Side-chain replacements in a minibinder against bacterial UDP-N-acetylglucosamine 1-carboxyvinyltransferase

Target sequence: MDLFEIQGGRRLRGEVAISGAKNAALPIMASCLLAEGPSRIRGIPDLADVNHLIGLLVELGMDIRREPDAMVLEVVDESNSHARYDLVRKMRASVCVLGPLLAKRGQARVAMPGGCAIGPRPIDIHLRGLEALGGQIGLSEGDVVARAKRLRGAEIFLGGAFGSSVTATANVMMAAVLAEGSTLIE

Starting minibinder, 64 residues: NDSDYGLVLRYRSGGREAVVRAPEELATPGVVARPISAVFLAGESSEAAFEELRRLAREVEAAQ

The two are predicted to dock like this:
Amino acid sequence: MDLFEIQGGRRLRGEVAISGAKNAALPIMASCLLAEGPSRIRGIPDLADVNHLIGLLVELGMDIRREPDAMVLEVVDESNSHARYDLVRKMRASVCVLGPLLAKRGQARVAMPGGCAIGPRPIDIHLRGLEALGGQIGLSEGDVVARAKRLRGAEIFLGGAFGSSVTATANVMMAAVLAEGSTLIE
Amino acid sequence: NDSDYGLVLRYRSGGREAVVRAPEELATPGVVARPISAVFLAGESSEAAFEELRRLAREVEAAQ
């Protein structure tokens, strides 16, 4: 059984050079919401999903620019934590902003494509993990609405009948980095 | 002792463990980004996730 444990709760500062699995590019871009100051990421592929996420992150208050070999991201305005439908519907990875927004800003509102559809939903794994950290999560008019004063570490099981979700694990891990104490993710 | 660090990350699989301990000065966004990569790697192979995290641990140690 694979297990991740994070002890966090501190501010994240400074520049970062990121390399690694290219399929993690979108969650890594979203993780820059956690940082104070600029983040510099190398190796981001030129994909439609990357461009769509840039648009969402700019709406969430990021200044983003491309250099020849890097993308530079910096939060310059934390007043808007609403990932509105028009931006979210363009790419599924938009859910990854939920963890960092909740942990860093104490609130997030993320539109759900299809509204309040009944049935198994991949986002439920994300919500279960964030609730375990102390997030107060509900649905309002088809949007996920989350609030937290302070997240706290917990033992969290994200597996189940459908197996684990690497995207949900990343979302919860990003939130756990700023949560008080230790978080265990299975 | 782990409480002396700004960020501590552990990955365990098959009785083996990788640990990254970053002092507060080194608890940067990059130290968070690499574990995200490791999560995706662990979905394919635990050996790849271990290699990524052990590389990060060496980088953090070298930066001190």

The site on this enzyme combines an exposed strand, target residues Leu3 to Gln7, with a largely hydrophobic surface that includes Ala24, Pro27, Ile28, Val166, Met173 and Val177. In the starting design, the binder's first strand pairs with the target strand through backbone hydrogen bonds from Val8, Arg10 and Arg12. The binder's first helix covers the hydrophobic surface with Pro29, Val32, Ala33, Pro35, Ile36, Val39 and Phe40.

All structures and changes in binding described here are computed predictions, not measurements. Each candidate is compared with the parent sequence, the best design up to that point, and replacements always refer to the binder.

The first candidate, L9H with S37W, is predicted to boost binding. His9 keeps the leucine's contact with target Ile6 and also reaches Met173. Ser37 only grazes the target, whereas the larger tryptophan rests against target Ala21 and Ala24. The added coverage may outweigh the contacts lost between binder Pro35 and target Met173 and between binder Ile36 and target Pro27. Both replacements enter the parent sequence.

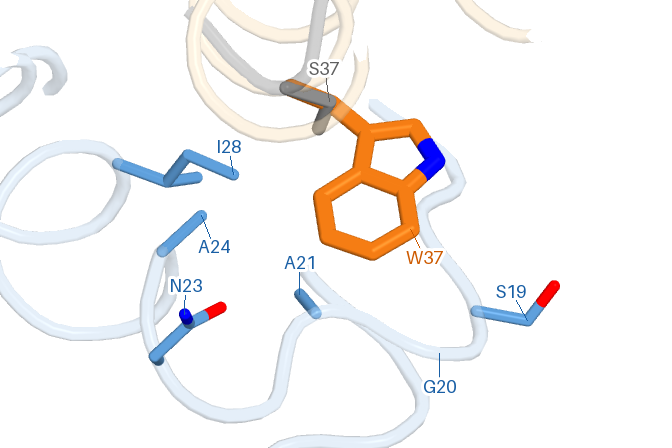
S37W, with the old side chain in gray, the new one in orange, and target residues including Ala21, Ala24 and Ile28 in blue. Here and below, any dashes link polar atoms that lie close in one sampled model; the text counts only contacts that most of the models share.

Combining A27G with A33L makes the design far less likely to bind, by the model. In the parent, Ala27 shares a backbone hydrogen bond with target Arg13, and Ala33 fits against target Ile18 and Ile28. The candidate cannot be placed reliably, but leucine may overfill a space suited to a methyl group, and glycine may loosen the loop.

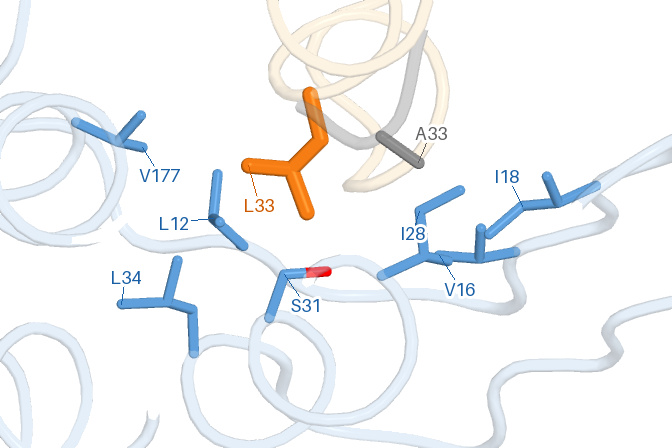
A33L among target Val16, Ile18, Ile28 and Ser31.

W37R together with F40M is predicted to diminish binding. Arg37 gives up target Ala21 but touches Gly20, Ala24 and Ile28 and hydrogen bonds to the Gly20 backbone. Met40 retains the phenylalanine's contacts with target Ala24, Pro27 and Val166 but loses Asn23. Elsewhere, binder Thr28 and Ile36 gain packing while His9 leaves target Met173. These mixed changes do not clearly explain the result.

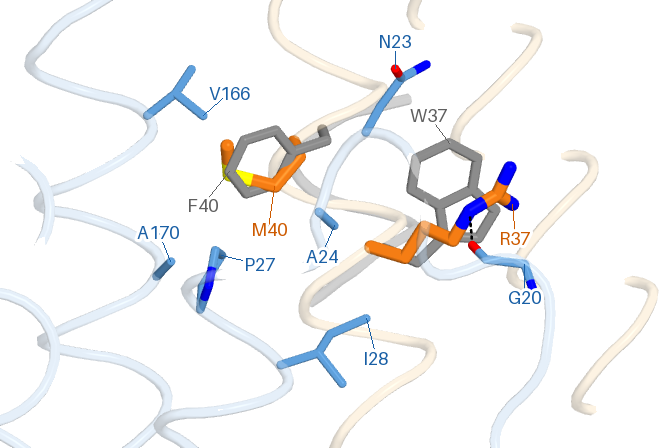
W37R and F40M beside target Gly20, Asn23, Ala24, Pro27 and Val166.

The pair V8S and R12M is predicted to be severely damaging. In the parent, Val8 and Arg12 pair with the backbone of target Gln7 and Leu3, respectively. No dependable complex emerges, but serine would offer less packing against Gln7 and favors strands less than valine does, while methionine cannot keep the arginine's salt bridge to target Glu5.

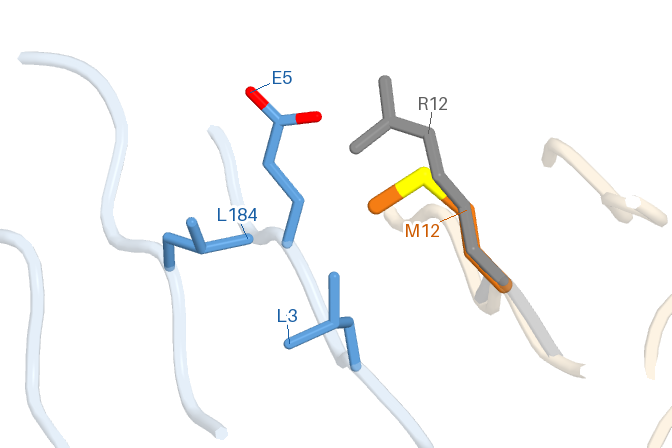
R12M near target Leu3, Glu5 and Leu184.

A candidate carrying Y5R and R10Y is predicted to diminish binding sharply, and its position on the target is uncertain. The parent's Tyr5 sits in a loop and only brushes target Arg10. The binder's own Arg10 holds target Glu5 through backbone pairing, packing and a salt bridge, so losing that charge is a plausible cost.

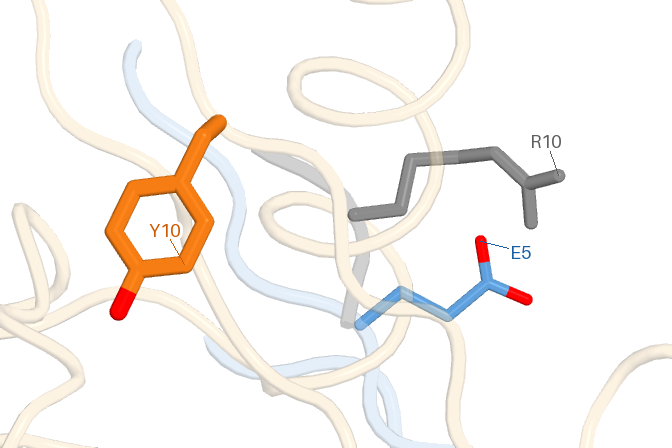
R10Y beside target Glu5, superimposed on the parent's pose.

With W37I and F40N, the model finds the design much less likely to bind and gives no trustworthy arrangement. Two aromatic side chains leave the binder helix, one from target Ala21 and Ala24, the other from target Asn23, Ala24, Pro27 and Val166. A short, polar asparagine is probably a poor match for that mostly nonpolar patch.

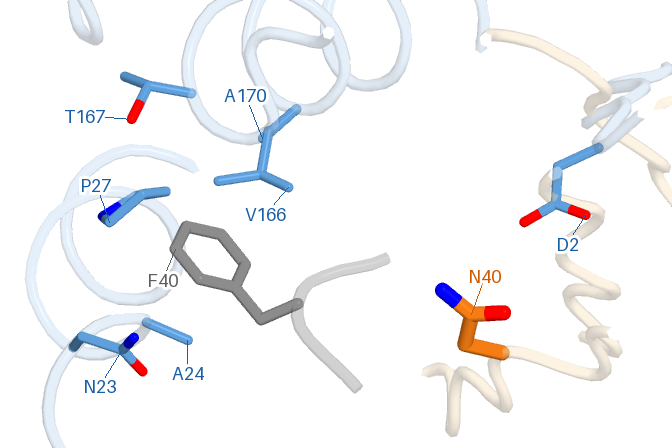
F40N overlaid on the parent's pose, with target Asn23, Ala24, Pro27 and Val166.

P29H plus P35D is predicted to be highly damaging. The parent's Pro29 nestles against target Leu12, Arg13, Gly14 and Ala35, while Pro35 lies at the edge of target Met173. Without a reliable structure the cause is conjectural: histidine may not fit the compact proline site, and aspartate would bring a charge near hydrophobic surface.

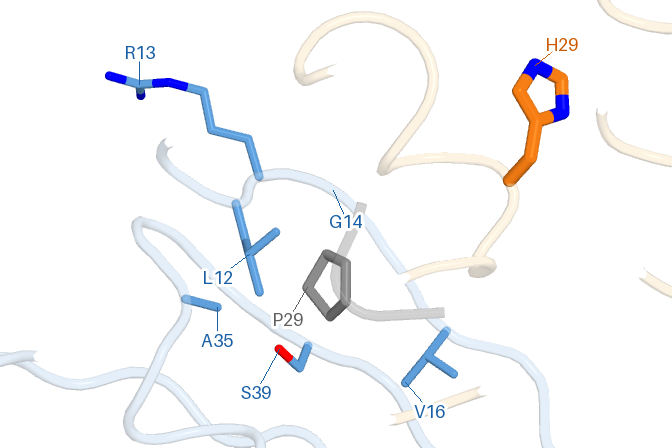
P29H placed on the parent's pose, near target Leu12, Arg13, Gly14 and Ala35.

The loop replacements D2M and Y5F are predicted to diminish binding. Met2 lies against target Gln7, which the aspartate hardly reaches in the parent, and Phe5 stays as marginal to target Arg10 as the tyrosine. Both remove polar groups, but the contacts do not account for the decline.

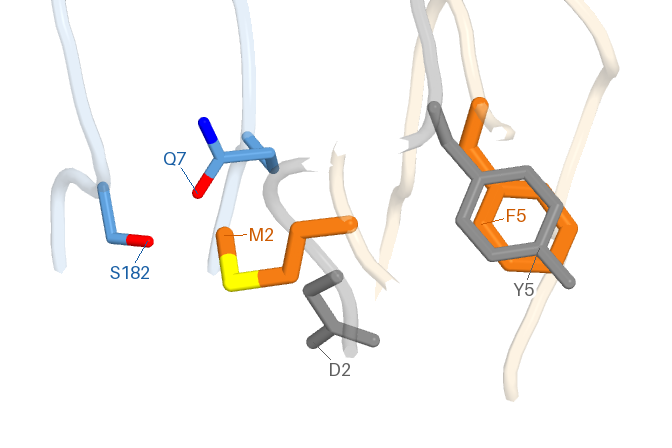
D2M and Y5F with target Gln7 and Ser182.

Next, G6D is combined with A33L, and the design is far less likely to bind, by the model, with no well-defined placement. Aspartate adds bulk and charge where Gly6 skims target Gln7, Gly8 and Arg10. This second setback involving Leu33 is consistent with crowding at target Ile18 and Ile28, although neither candidate tests the leucine alone.

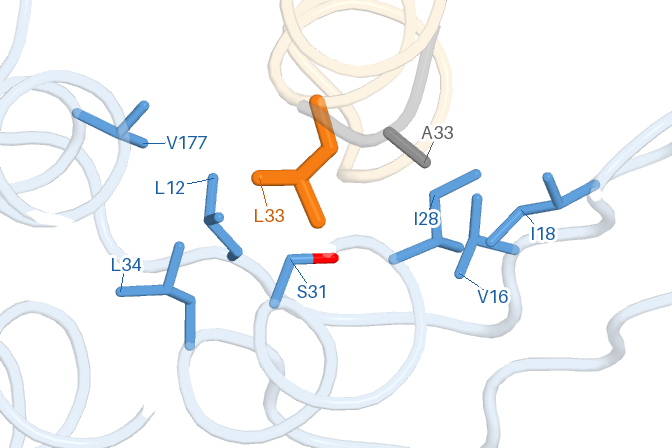
A33L surrounded by target Leu12, Ile18, Ile28 and Val177.

H9L, a return to the starting residue, is paired with F40L, and the combination is predicted to be damaging. Leu9 touches target Ile6 but not Met173. Leu40 keeps target Ala24 and Val166 but misses Asn23 and Pro27. Binder Ile36 and Val39 also lose target Ile28 and Val166, respectively, suggesting a less snugly seated helix.

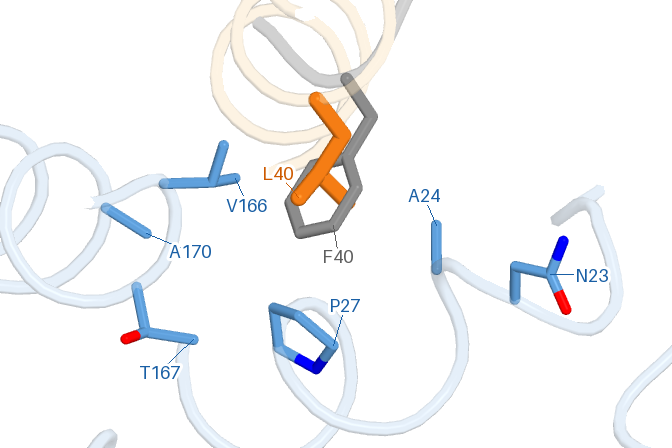
F40L facing target Asn23, Ala24, Pro27 and Val166.

Introducing L7P and R10F is predicted to diminish binding greatly, leaving the complex unresolved. The parent's Leu7 contacts target Val177, and its Arg10 forms a salt bridge with target Glu5. Proline lacks a backbone amide hydrogen and could distort the pairing strand, while phenylalanine cannot replace the charge.

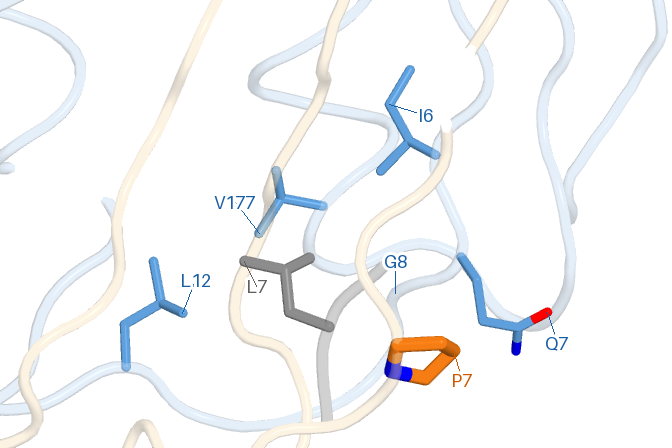
L7P superimposed on the parent's pose, with target Ile6, Gln7, Leu12 and Val177.

The candidate with G6D and F40T is much less likely to bind, by the model, and has no credible docked structure. Aspartate again replaces a glycine lying close to target Gln7 and Gly8. Threonine is probably too short and polar to stand in for the ring spanning target Asn23, Ala24, Pro27 and Val166.

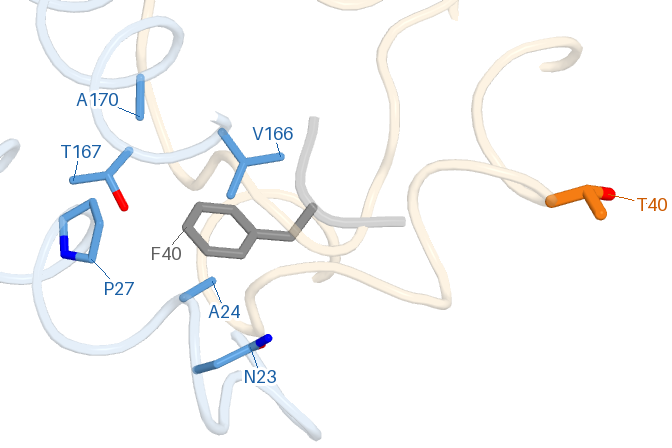
F40T on the parent's pose, near target Ala24, Pro27 and Val166.

R34W and V39R together are predicted to be strongly damaging. In the parent, Arg34 has only glancing contact with target Ala17, but Val39 sits among target Phe4, Val166, Thr169 and Met173. A long, charged arginine would plausibly disrupt that cluster, though the modelled complex is too uncertain to show this or to exclude an effect of the tryptophan.

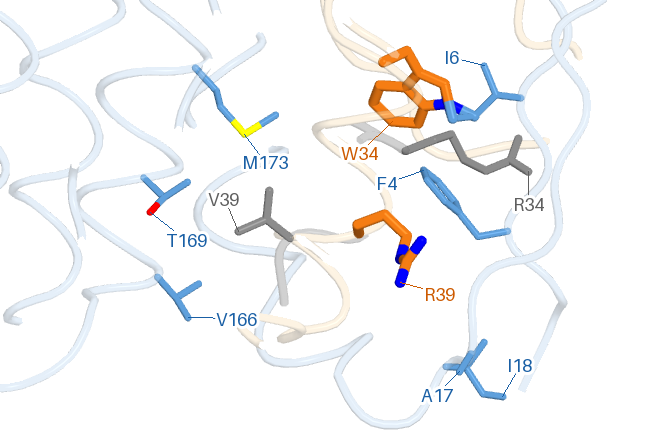
R34W and V39R with target Phe4, Ala17, Ile18, Val166 and Met173.

E24D with F40V is predicted to diminish binding substantially. Asp24 preserves the glutamate's salt bridge to target Arg10. Val40, however, keeps only target Val166 of the phenylalanine's partners, and binder Ile36 loses target Ile28. The contacts point toward insufficient reach at position 40, without isolating it.

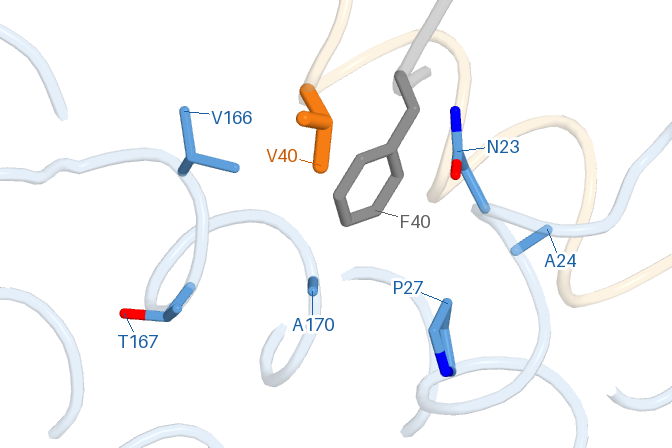
F40V opposite target Asn23, Ala24, Pro27 and Val166.

When R12G accompanies F40I, the design is far less likely to bind, by the model, and no convincing placement is found. Glycine removes the salt bridge to target Glu5 and may make the strand too flexible where it pairs with target Leu3. Isoleucine is hydrophobic but branches near the backbone, so it may not span target Ala24, Pro27 and Val166 as phenylalanine does.

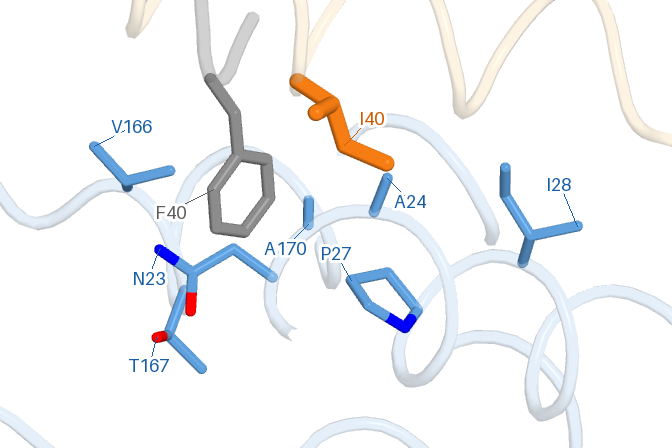
F40I beside target Ala24, Pro27, Ile28 and Val166.

The combination of P35F and W37R is predicted to be advantageous. Phe35 presses against target Met173, which the proline scarcely reaches. Arg37 trades the tryptophan's contacts for target Gly20, though it approaches the like charge of target Lys22. Binder His9 shifts from target Met173 to Phe4 and hydrogen bonds to the Glu5 backbone, while binder Thr28 gains target Val16. Since W37R also appears in an unfavorable candidate, the new aromatic packing is an attractive explanation, but it is not tested alone. Both replacements join His9 in the parent sequence.

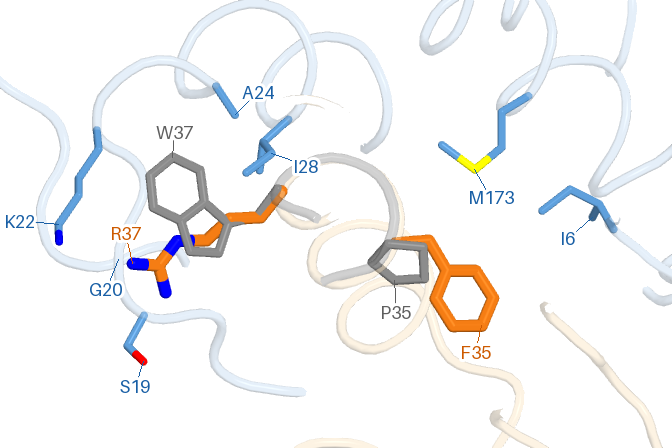
P35F and W37R with target Ile6, Gly20, Lys22 and Met173.

On this parent, G6A with F40M is predicted to boost binding. Ala6 remains as peripheral to target Gln7, Gly8 and Arg10 as the glycine, and Met40 covers the same target Ala24, Pro27 and Val166 as the phenylalanine. Binder Tyr5 gains a backbone hydrogen bond to target Gln7, and binder Arg37 reaches target Ala24. Against this, binder Leu7, His9 and Arg12 lose interactions with target Val177, Ile6 and Glu5, respectively, and binder Asp2 nears the like-charged Glu5. The contacts offer no clear reason for the gain. F40M fares differently here than before, so its partner replacement or the surrounding sequence probably matters. Both replacements are kept.

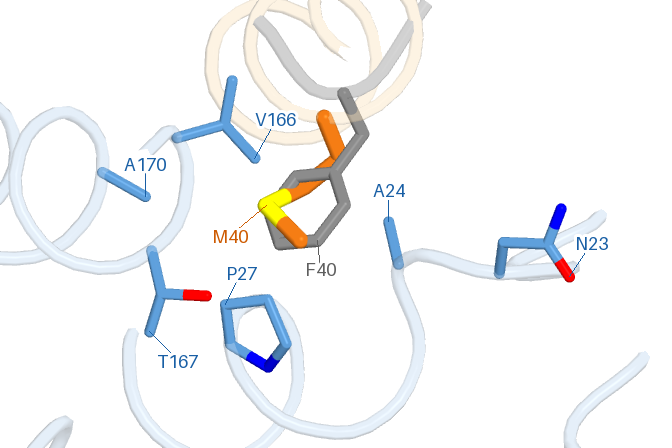
F40M against target Asn23, Ala24, Pro27 and Val166.

This last candidate is the best overall. It differs from the start by G6A, L9H, P35F, S37R and F40M, has a confidently predicted interface, and is far more likely to bind than the starting design, by the model.

Final sequence: NDSDYALVHRYRSGGREAVVRAPEELATPGVVARFIRAVMLAGESSEAAFEELRRLAREVEAAQ

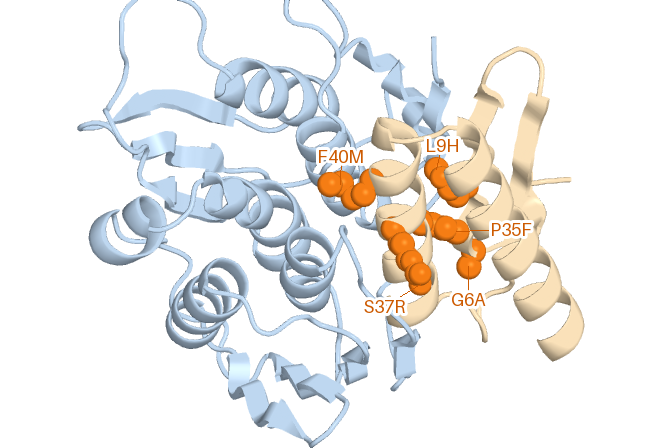
The whole final complex, with the target in pale blue, the binder in pale orange, and side chains that differ from the start as orange spheres.

The predictions favor a binder that pairs a strand with the target's exposed edge and lays a hydrophobic helix beside it. On the strand, binder Val8, Arg10 and Arg12 bond to the backbone of target Gln7, Glu5 and Leu3, with Arg10 also complementing the charge of Glu5. Binder His9 combines packing with a hydrogen bond, Tyr11 and Ser13 offer hydrogen bonds to target Asp2, and an acidic residue at binder position 24 meets target Arg10.

On the binder helix, the favored pattern is compact residues at 29 and 33, aliphatic ones at 32, 36 and 39, and an aromatic ring at 35 against target Ile6 and Met173. Position 37 accommodates a large side chain, with the final arginine bonding to the backbone of target Ser19 and Gly20. Position 40 appears to need the nonpolar reach of phenylalanine or, in the final context, methionine.

Because every replacement is tested with a partner, individual preferences remain inferences. Within that limit, the predictions argue against shorter or polar residues at binder position 40, added bulk at 29 or 33, charge at 35 or 39, and changes that weaken the pairing strand or remove its arginines.